The starting design is an antibody Fv, with heavy (HC) and light (LC) variable domains, modelled against an HTH crp-type domain-containing protein from Pyrodictium. The target sequence may represent one domain of that protein.

Target: MRIDVSRLASTLLTLGYIYVTVDQLAYILGVSTRTAGRILAEMARRGLARRWSRRAYKLELPSRYEVSG

Starting design: VH: QVQLVQSGAEVKKPGSSVKVSCKASGGTFSNYAVSWVRQAPGQGLEWMGGIVPTRGTANYAQKFQGRVTITADESTSTAYMELSSLRSEDTAVYYCARDKEGYGLNSIPIPGELSIWGQGTTVTVSS VL: QSALTQPASVSASPGQSITISCTGTSSDVDRADPVSWYQQHPGKAPKLLIFDANKRASGVSHRFSGSKSGNTASLTISGLQAEDEADYYCASYDDDLGLVFGTGTKVTVL

Computed backbone of the complex, before any changes:
Amino acid sequence: MRIDVSRLASTLLTLGYIYVTVDQLAYILGVSTRTAGRILAEMARRGLARRWSRRAYKLELPSRYEVSG
Amino acid sequence: QVQLVQSGAEVKKPGSSVKVSCKASGGTFSNYAVSWVRQAPGQGLEWMGGIVPTRGTANYAQKFQGRVTITADESTSTAYMELSSLRSEDTAVYYCARDKEGYGLNSIPIPGELSIWGQGTTVTVSS
Amino acid sequence: QSALTQPASVSASPGQSITISCTGTSSDVDRADPVSWYQQHPGKAPKLLIFDANKRASGVSHRFSGSKSGNTASLTISGLQAEDEADYYCASYDDDLGLVFGTGTKVTVL
Repeated sequence: MRIDVSRLASTLLTLGYIYVTVDQLAYILGVSTRTAGRILAEMARRGLARRWSRRAYKLELPSRYEVSG
Repeated sequence: QVQLVQSGAEVKKPGSSVKVSCKASGGTFSNYAVSWVRQAPGQGLEWMGGIVPTRGTANYAQKFQGRVTITADESTSTAYMELSSLRSEDTAVYYCARDKEGYGLNSIPIPGELSIWGQGTTVTVSS
Repeated sequence: QSALTQPASVSASPGQSITISCTGTSSDVDRADPVSWYQQHPGKAPKLLIFDANKRASGVSHRFSGSKSGNTASLTISGLQAEDEADYYCASYDDDLGLVFGTGTKVTVL
């Protein structure tokens, strides 16, 4: 199955995951830590997360220029 | 406004234990992590560990593993740090501090931005 | 073991600008890893000044700014005032060590 990292990041934030480690994501998705690490790195490249450390990431809502009402 | 109020100064003998409390006043801890940071006289800051009180799971610095116990009582909005087998080198000011960010479900404390600090508790270990 | 190295002391006259460096290994202060800065006056608890490398905490003067380039984070205090005389610590999270504080910098206002 192809992973939609934008949907995944949004889902994790909705579930209340502000910080996610490589190990946590591997457990949640049932994938290897290598695969989970690549997913988190891709989230970071897209601005959906920021690297906090080698194995931990902070999930962030995409940057918005204006808050629409 | 949330304030962190810590228990008073303590004088201890080597080999004993100390338990410092940290109460949130004007609010609660909710899903925020609480860290314990100590500072020996004339020295820098040293992270000891932390807890997310609503989860009850603590994370400890390796240096203190086995000697430190961090707990929380959500009903009283109070966190605790207990350090055992005290030595003279444990003489320090002990701070509690709350992380700037709230934590999600099943999160382990990953502190990095300590926005609210207690006033500190001086622990003196001497014979 | 990893350390965040800071100069032990920095001094300058009122009105001048100073910069405090914070340098670690690639595991502690990486280009992507966030750094925070704390101010501590004698006998007081630390106060968060800068988070996420360059964002000021609420109520912090715009005279304080942070930046990060490569493996070095920097805190700049412009328009130095007597009240800025304090100890300053950087910090970053490490997977193995937890929150790592820098060695600390004493700022003296001449």

Numbering runs sequentially along each chain rather than following an antibody scheme. All structures and outcomes are computational predictions, and none has been measured.

CDR-H3 lies along target Gly16, Tyr19 and Gln24 and also reaches Trp52 and Lys58. The LC loops meet the basic stretch from target Arg50 to Arg55, where LC Asp52, Asp33 and Asp96 form salt bridges with Arg50, Arg51 and Arg55, respectively. This design is the first incumbent, the best so far, on which mutations are made and against which they are judged.

Round 1 changes HC glutamate 101 and LC aspartate 95 to tyrosine. According to the structural model, the pair decreases binding to the target. In the incumbent, HC Glu101 forms a salt bridge with target Lys58, and LC Asp95 in CDR-L3 hydrogen bonds to target Ser53 and the backbone of Arg54 and Arg55. Bulky, neutral rings may suit these polar sites poorly, but the variant cannot be placed reliably, so its contacts are unknown.

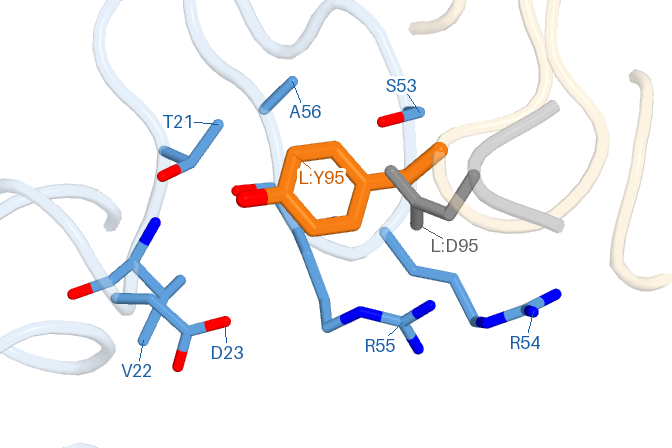
LC aspartate 95 to tyrosine, laid onto the earlier pose near target Ser53, Arg54 and Arg55, with the old side chain gray, the new one orange and target residues blue. Throughout, dashed lines are the polar contacts of just the one model drawn; the text goes by what most predictions agree on, which may be fewer bonds.

Round 2 combines LC tyrosine 93 to lysine with LC aspartate 95 to tyrosine. In this variant, predicted recognition of the target is poorer than in the incumbent. LC Tyr93 normally rests against target Trp52 and Ser53, and the pair trades that ring for a positive charge while removing an acid beside a basic surface. The pose is again uncertain. Tyr95 is common to both rounds, although neither isolates it.

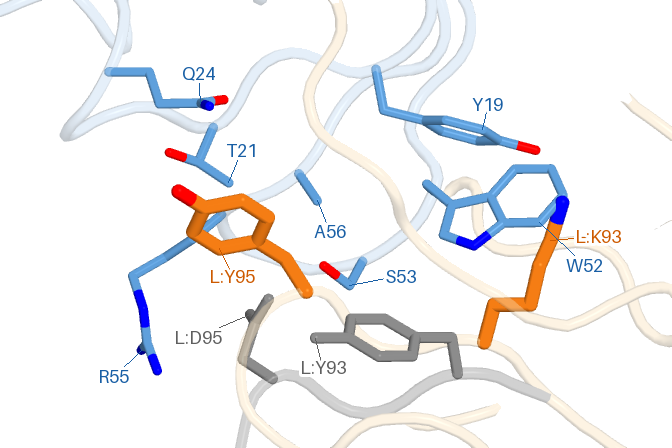
LC tyrosine 93 to lysine and aspartate 95 to tyrosine, laid onto the earlier pose near target Trp52, Ser53 and Arg55.

In round 3, when HC tyrosine 103 to alanine and LC aspartate 33 to glycine are applied, contact with the target should persist at about the same strength. HC position 103 gives up its packing against target Tyr19, and LC position 33 its salt bridge with target Arg51, leaving only glancing contacts. HC Asn106 also loses its backbone hydrogen bond to target Gln24. The contacts do not explain why these losses cost so little, and the incumbent stays.

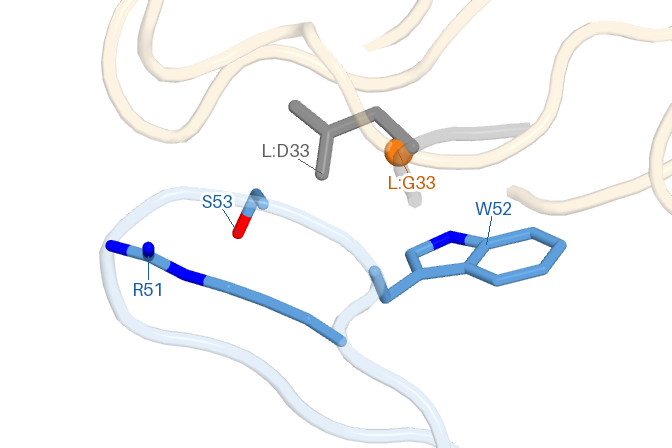
LC aspartate 33 to glycine, with target Arg51, Trp52 and Ser53.

Round 4 takes HC serine 107 to glutamine. With this in place, the target is predicted to be engaged about as well as by the incumbent. The CDR-H3 serine only grazes target Tyr19, and the glutamine finds no lasting partner. HC Glu101 gains contact with target Ile18 while HC Asn106 loses its bond to target Gln24, changes that may offset each other. The mutation is not kept.

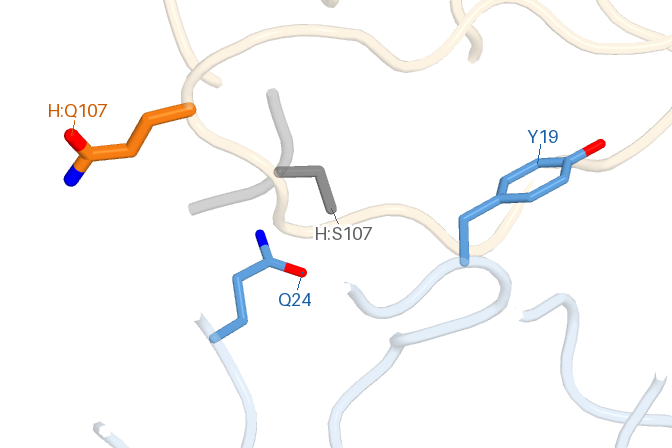
HC serine 107 to glutamine, with target Tyr19 and Gln24.

Round 5 changes LC proline 34 to leucine, which according to the model greatly increases binding. The CDR-L1 proline contacts only target Trp52. Leucine reaches target Arg50, Trp52 and Lys58 and forms a backbone-to-backbone hydrogen bond with Arg51. Unlike proline, it has an amide hydrogen to donate, and its side chain can nestle against an indole and the aliphatic stems of basic residues; both features plausibly help. CDR-H3 gains contacts too, HC Glu101 with target Ile18, HC Ile110 with target Thr21, and HC Glu113 through a hydrogen bond to target Tyr19. This variant becomes the incumbent.

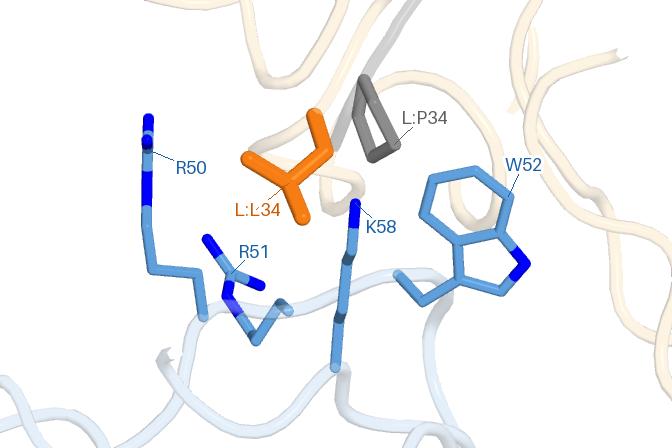
LC proline 34 to leucine, with target Arg50, Arg51, Trp52 and Lys58.

Round 6 pairs HC proline 111 to alanine with LC arginine 31 to aspartate. Modelled recognition is poorer than in the incumbent. LC Arg31 sits near the like charge of target Arg54, so an acid looks attractive, but Asp31 touches that residue without forming a salt bridge. Backbone hydrogen bonds from LC position 31 to target Arg51 and from HC position 111 to target Trp52 disappear, as does the bridge between HC Glu101 and target Lys58. These losses apparently outweigh new bonds at LC Asp95.

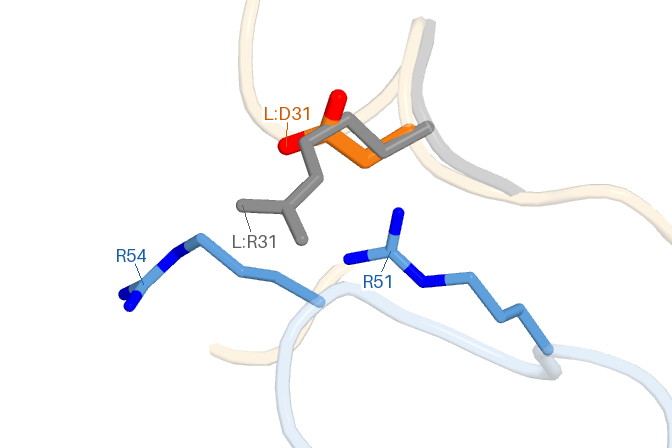
LC arginine 31 to aspartate, with target Arg51 and Arg54.

In round 7, when HC tyrosine 103 to leucine and HC proline 111 to alanine are applied, contact with the target should weaken. Both new side chains lie against target Tyr19, whereas the incumbent's HC Tyr103 merely brushes target Gly16. However, the backbone bond from HC position 111 to target Trp52 is lost again, along with that between HC Gly104 and target Gly16. Proline may hold CDR-H3 in a useful shape, though it is never replaced alone.

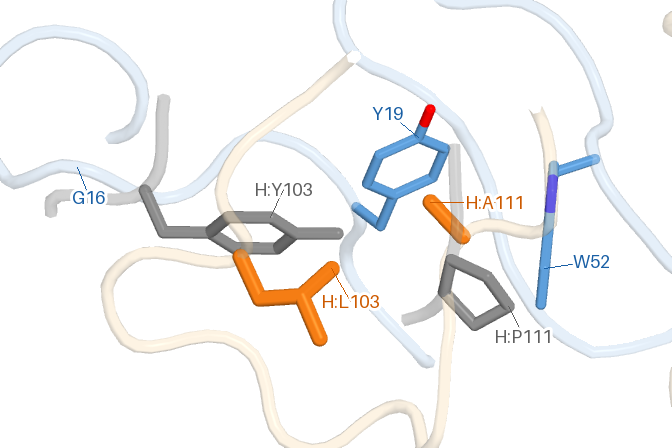
HC tyrosine 103 to leucine and proline 111 to alanine, with target Gly16, Tyr19 and Trp52.

Round 8 introduces LC serine 58 to arginine and LC tyrosine 93 to asparagine. With these in place, the target is expected to be engaged less well than by the incumbent. LC position 58, in CDR-L2, has no persistent contact before or after. LC Asn93 keeps target Trp52 but no longer covers Ser53, so loss of the broad aromatic surface is the likelier cause.

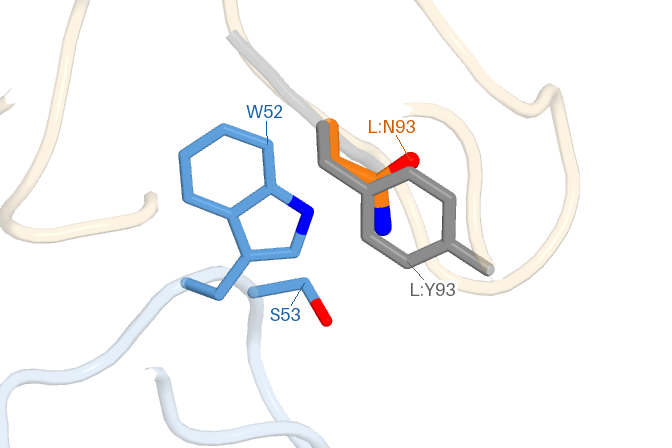
LC tyrosine 93 to asparagine, with target Trp52 and Ser53.

Round 9 changes HC serine 115 and LC leucine 34 to tyrosine. According to the model, this decreases binding. HC position 115 stays clear of the target. LC Tyr34 retains the leucine's neighbours but loses the backbone bond to target Arg51, and the bond between HC Glu113 and target Tyr19 also goes. Since tyrosine has an amide hydrogen too, side-chain fit probably matters here, with the ring too large to let the backbones pair.

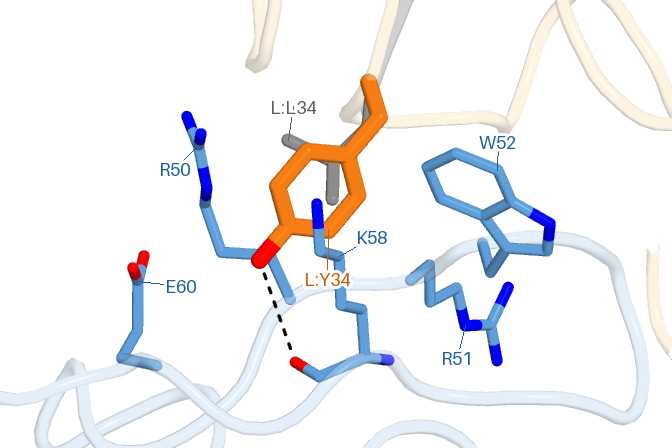
LC leucine 34 to tyrosine, with target Arg50, Arg51, Trp52, Lys58 and Glu60.

Round 10 combines HC serine 107 to asparagine with LC arginine 31 to tyrosine. Predicted recognition is far poorer than in the incumbent. HC position 107 contacts target Tyr17 either way. LC Tyr31, however, only skims the target and loses the backbone bond to Arg51, while LC Asp33 loses its salt bridge to the same residue. As in round 6, replacing LC Arg31 accompanies a loosened hold on target Arg51, although a second mutation clouds the attribution.

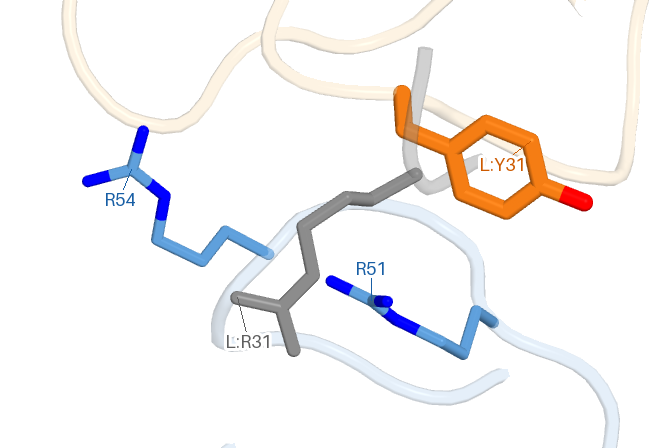
LC arginine 31 to tyrosine, with target Arg51 and Arg54.

In round 11, when LC aspartate 33 to asparagine is applied, contact with the target should weaken. The aspartate now holds target Arg51 through both a salt bridge and a backbone-to-backbone bond. The similarly sized but neutral amide keeps neither, and LC Asp28 loses its bridge to target Arg54. Glycine was tolerated here in round 3, alongside another mutation, so the acid may matter chiefly once LC Leu34 has brought the backbones together.

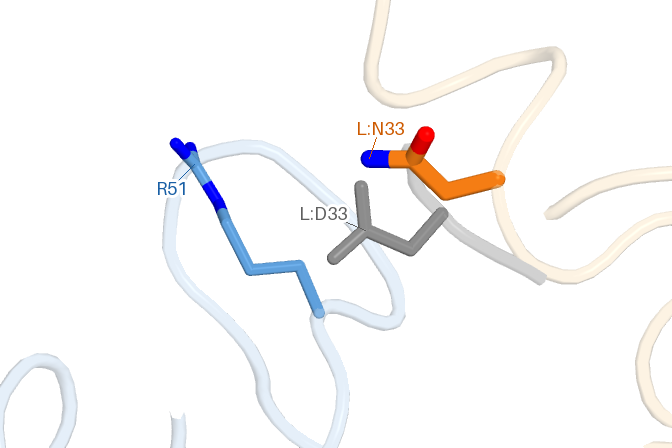
LC aspartate 33 to asparagine, with target Arg51.

Round 12 introduces HC isoleucine 108 to serine and LC alanine 53 to valine. With these in place, the target is predicted to be engaged far better than by the incumbent. HC Ile108 hardly reaches target Gln24, whereas Ser108 makes a backbone hydrogen bond to it, perhaps because a small polar residue lets the loop approach this helix. HC Leu105 also pairs its backbone with that of target Leu15. LC position 53 remains at the fringe of target Arg50. The contacts point toward the serine, but neither mutation is tested alone. Both are carried forward, despite lost salt bridges from HC Glu101 to target Lys58 and from LC Asp28 to target Arg54.

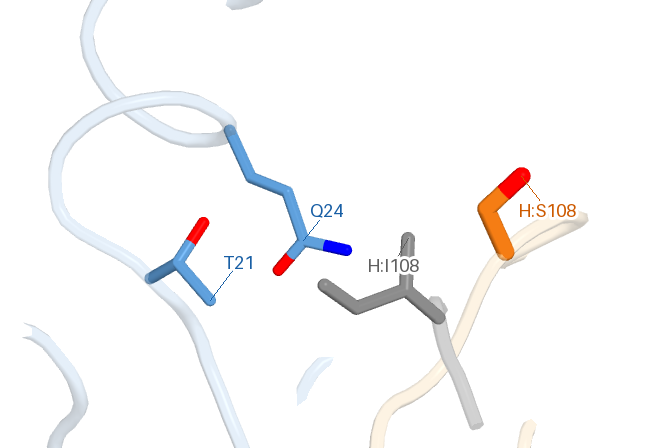
HC isoleucine 108 to serine, with target Thr21 and Gln24.

Round 13 changes HC glutamate 101 to asparagine and HC glycine 112 to proline. According to the model, binding decreases sharply. HC Glu101 lies against target Ile18 and Tyr19; asparagine keeps the former and hydrogen bonds to the latter. HC Pro112 presses on target Tyr19, which the glycine only brushes. Despite these new contacts, HC Ser108 loses its bond to target Gln24, suggesting that the rigid proline, the missing charge or both disturb CDR-H3.

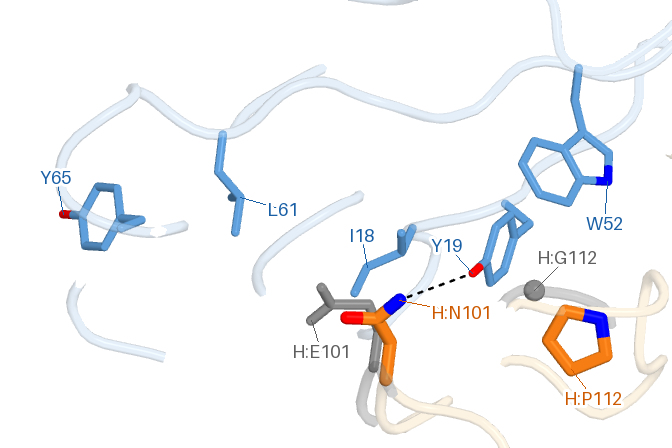
HC glutamate 101 to asparagine and glycine 112 to proline, with target Ile18, Tyr19 and Trp52.

Round 14 takes HC glutamate 101 to lysine. In this variant, predicted recognition is poorer than in the incumbent. Lysine preserves the packing against target Ile18 and Tyr19 but brings a positive charge close to target Lys58, and HC Ser108 again loses its bond. Together with rounds 1 and 13, this suggests that an acid suits the position even without a direct salt bridge.

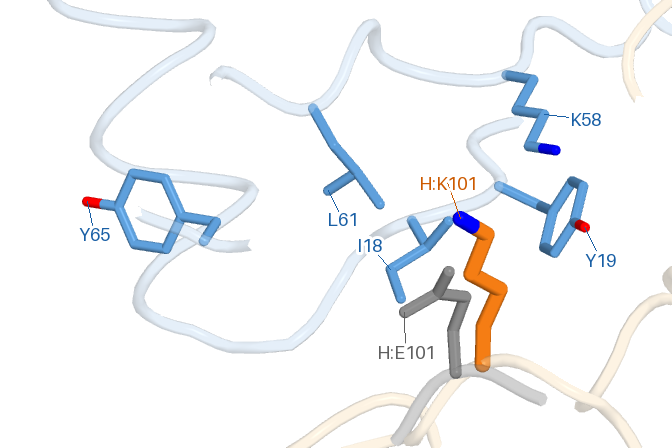
HC glutamate 101 to lysine, with target Ile18, Tyr19 and Lys58.

In round 15, when HC lysine 100 to aspartate and HC glycine 104 to arginine are applied, contact with the target should weaken. HC position 100 has no stable partner in either form, and position 104 remains peripheral, near target Gly16. The losses fall on their neighbours: HC Glu101 leaves target Ile18 and Tyr19, and HC Leu105 loses its backbone bond to target Leu15. An altered loop shape is a plausible cause.

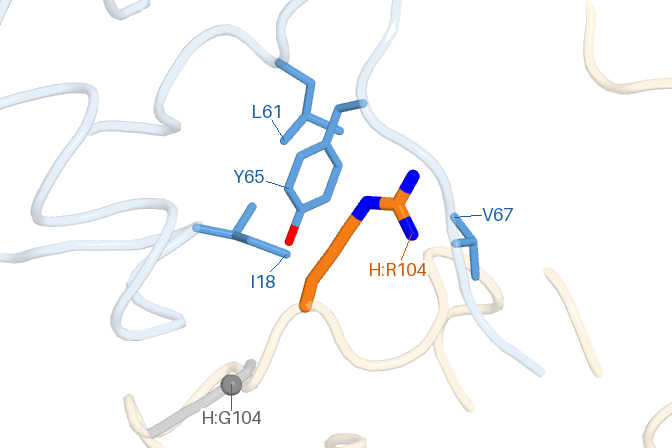
HC glycine 104 to arginine, with the earlier binder laid onto the new pose near target Ile18, Leu61, Tyr65 and Val67.

The best design overall is that of round 12, carrying LC proline 34 to leucine, HC isoleucine 108 to serine and LC alanine 53 to valine. Its interface is modelled with confidence, and its predicted binding is far better than at the start.

Final design: VH: QVQLVQSGAEVKKPGSSVKVSCKASGGTFSNYAVSWVRQAPGQGLEWMGGIVPTRGTANYAQKFQGRVTITADESTSTAYMELSSLRSEDTAVYYCARDKEGYGLNSSPIPGELSIWGQGTTVTVSS VL: QSALTQPASVSASPGQSITISCTGTSSDVDRADLVSWYQQHPGKAPKLLIFDVNKRASGVSHRFSGSKSGNTASLTISGLQAEDEADYYCASYDDDLGLVFGTGTKVTVL

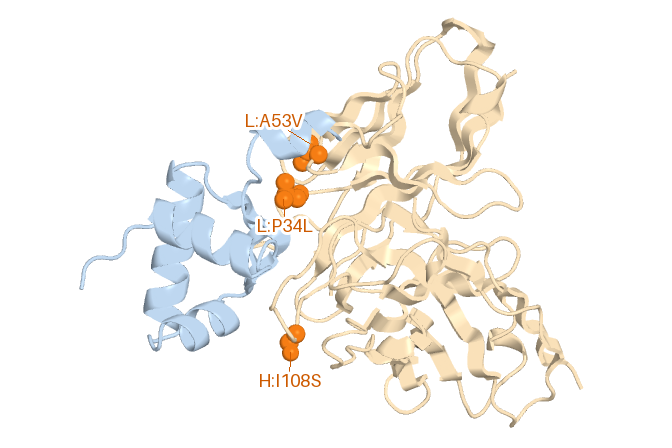
The final complex, with the target pale blue, the binder pale orange and side chains that differ from the start shown as orange spheres.

The predictions favor a binder that combines backbone hydrogen bonds with well-fitted packing around target Trp52 and Tyr19. On the strand bearing Trp52, they favor a medium aliphatic residue at LC 34, an aromatic at LC 93, and aspartates at LC 33 and 95 facing target Arg51 and Ser53 to Arg55. LC Arg31 appears worth retaining despite its charge. In CDR-H3, they favor an acid at HC 101, a small polar residue at HC 108 near target Gln24, HC Ile110 against target Tyr19 and Thr21, and HC Glu113 bonding to target Tyr19 and Lys58. They disfavor positive charge at HC 101 and, on the evidence of paired mutations only, tyrosine at LC 31, 34 or 95 and replacement of the loop-shaping HC Gly104, Pro111 and Gly112.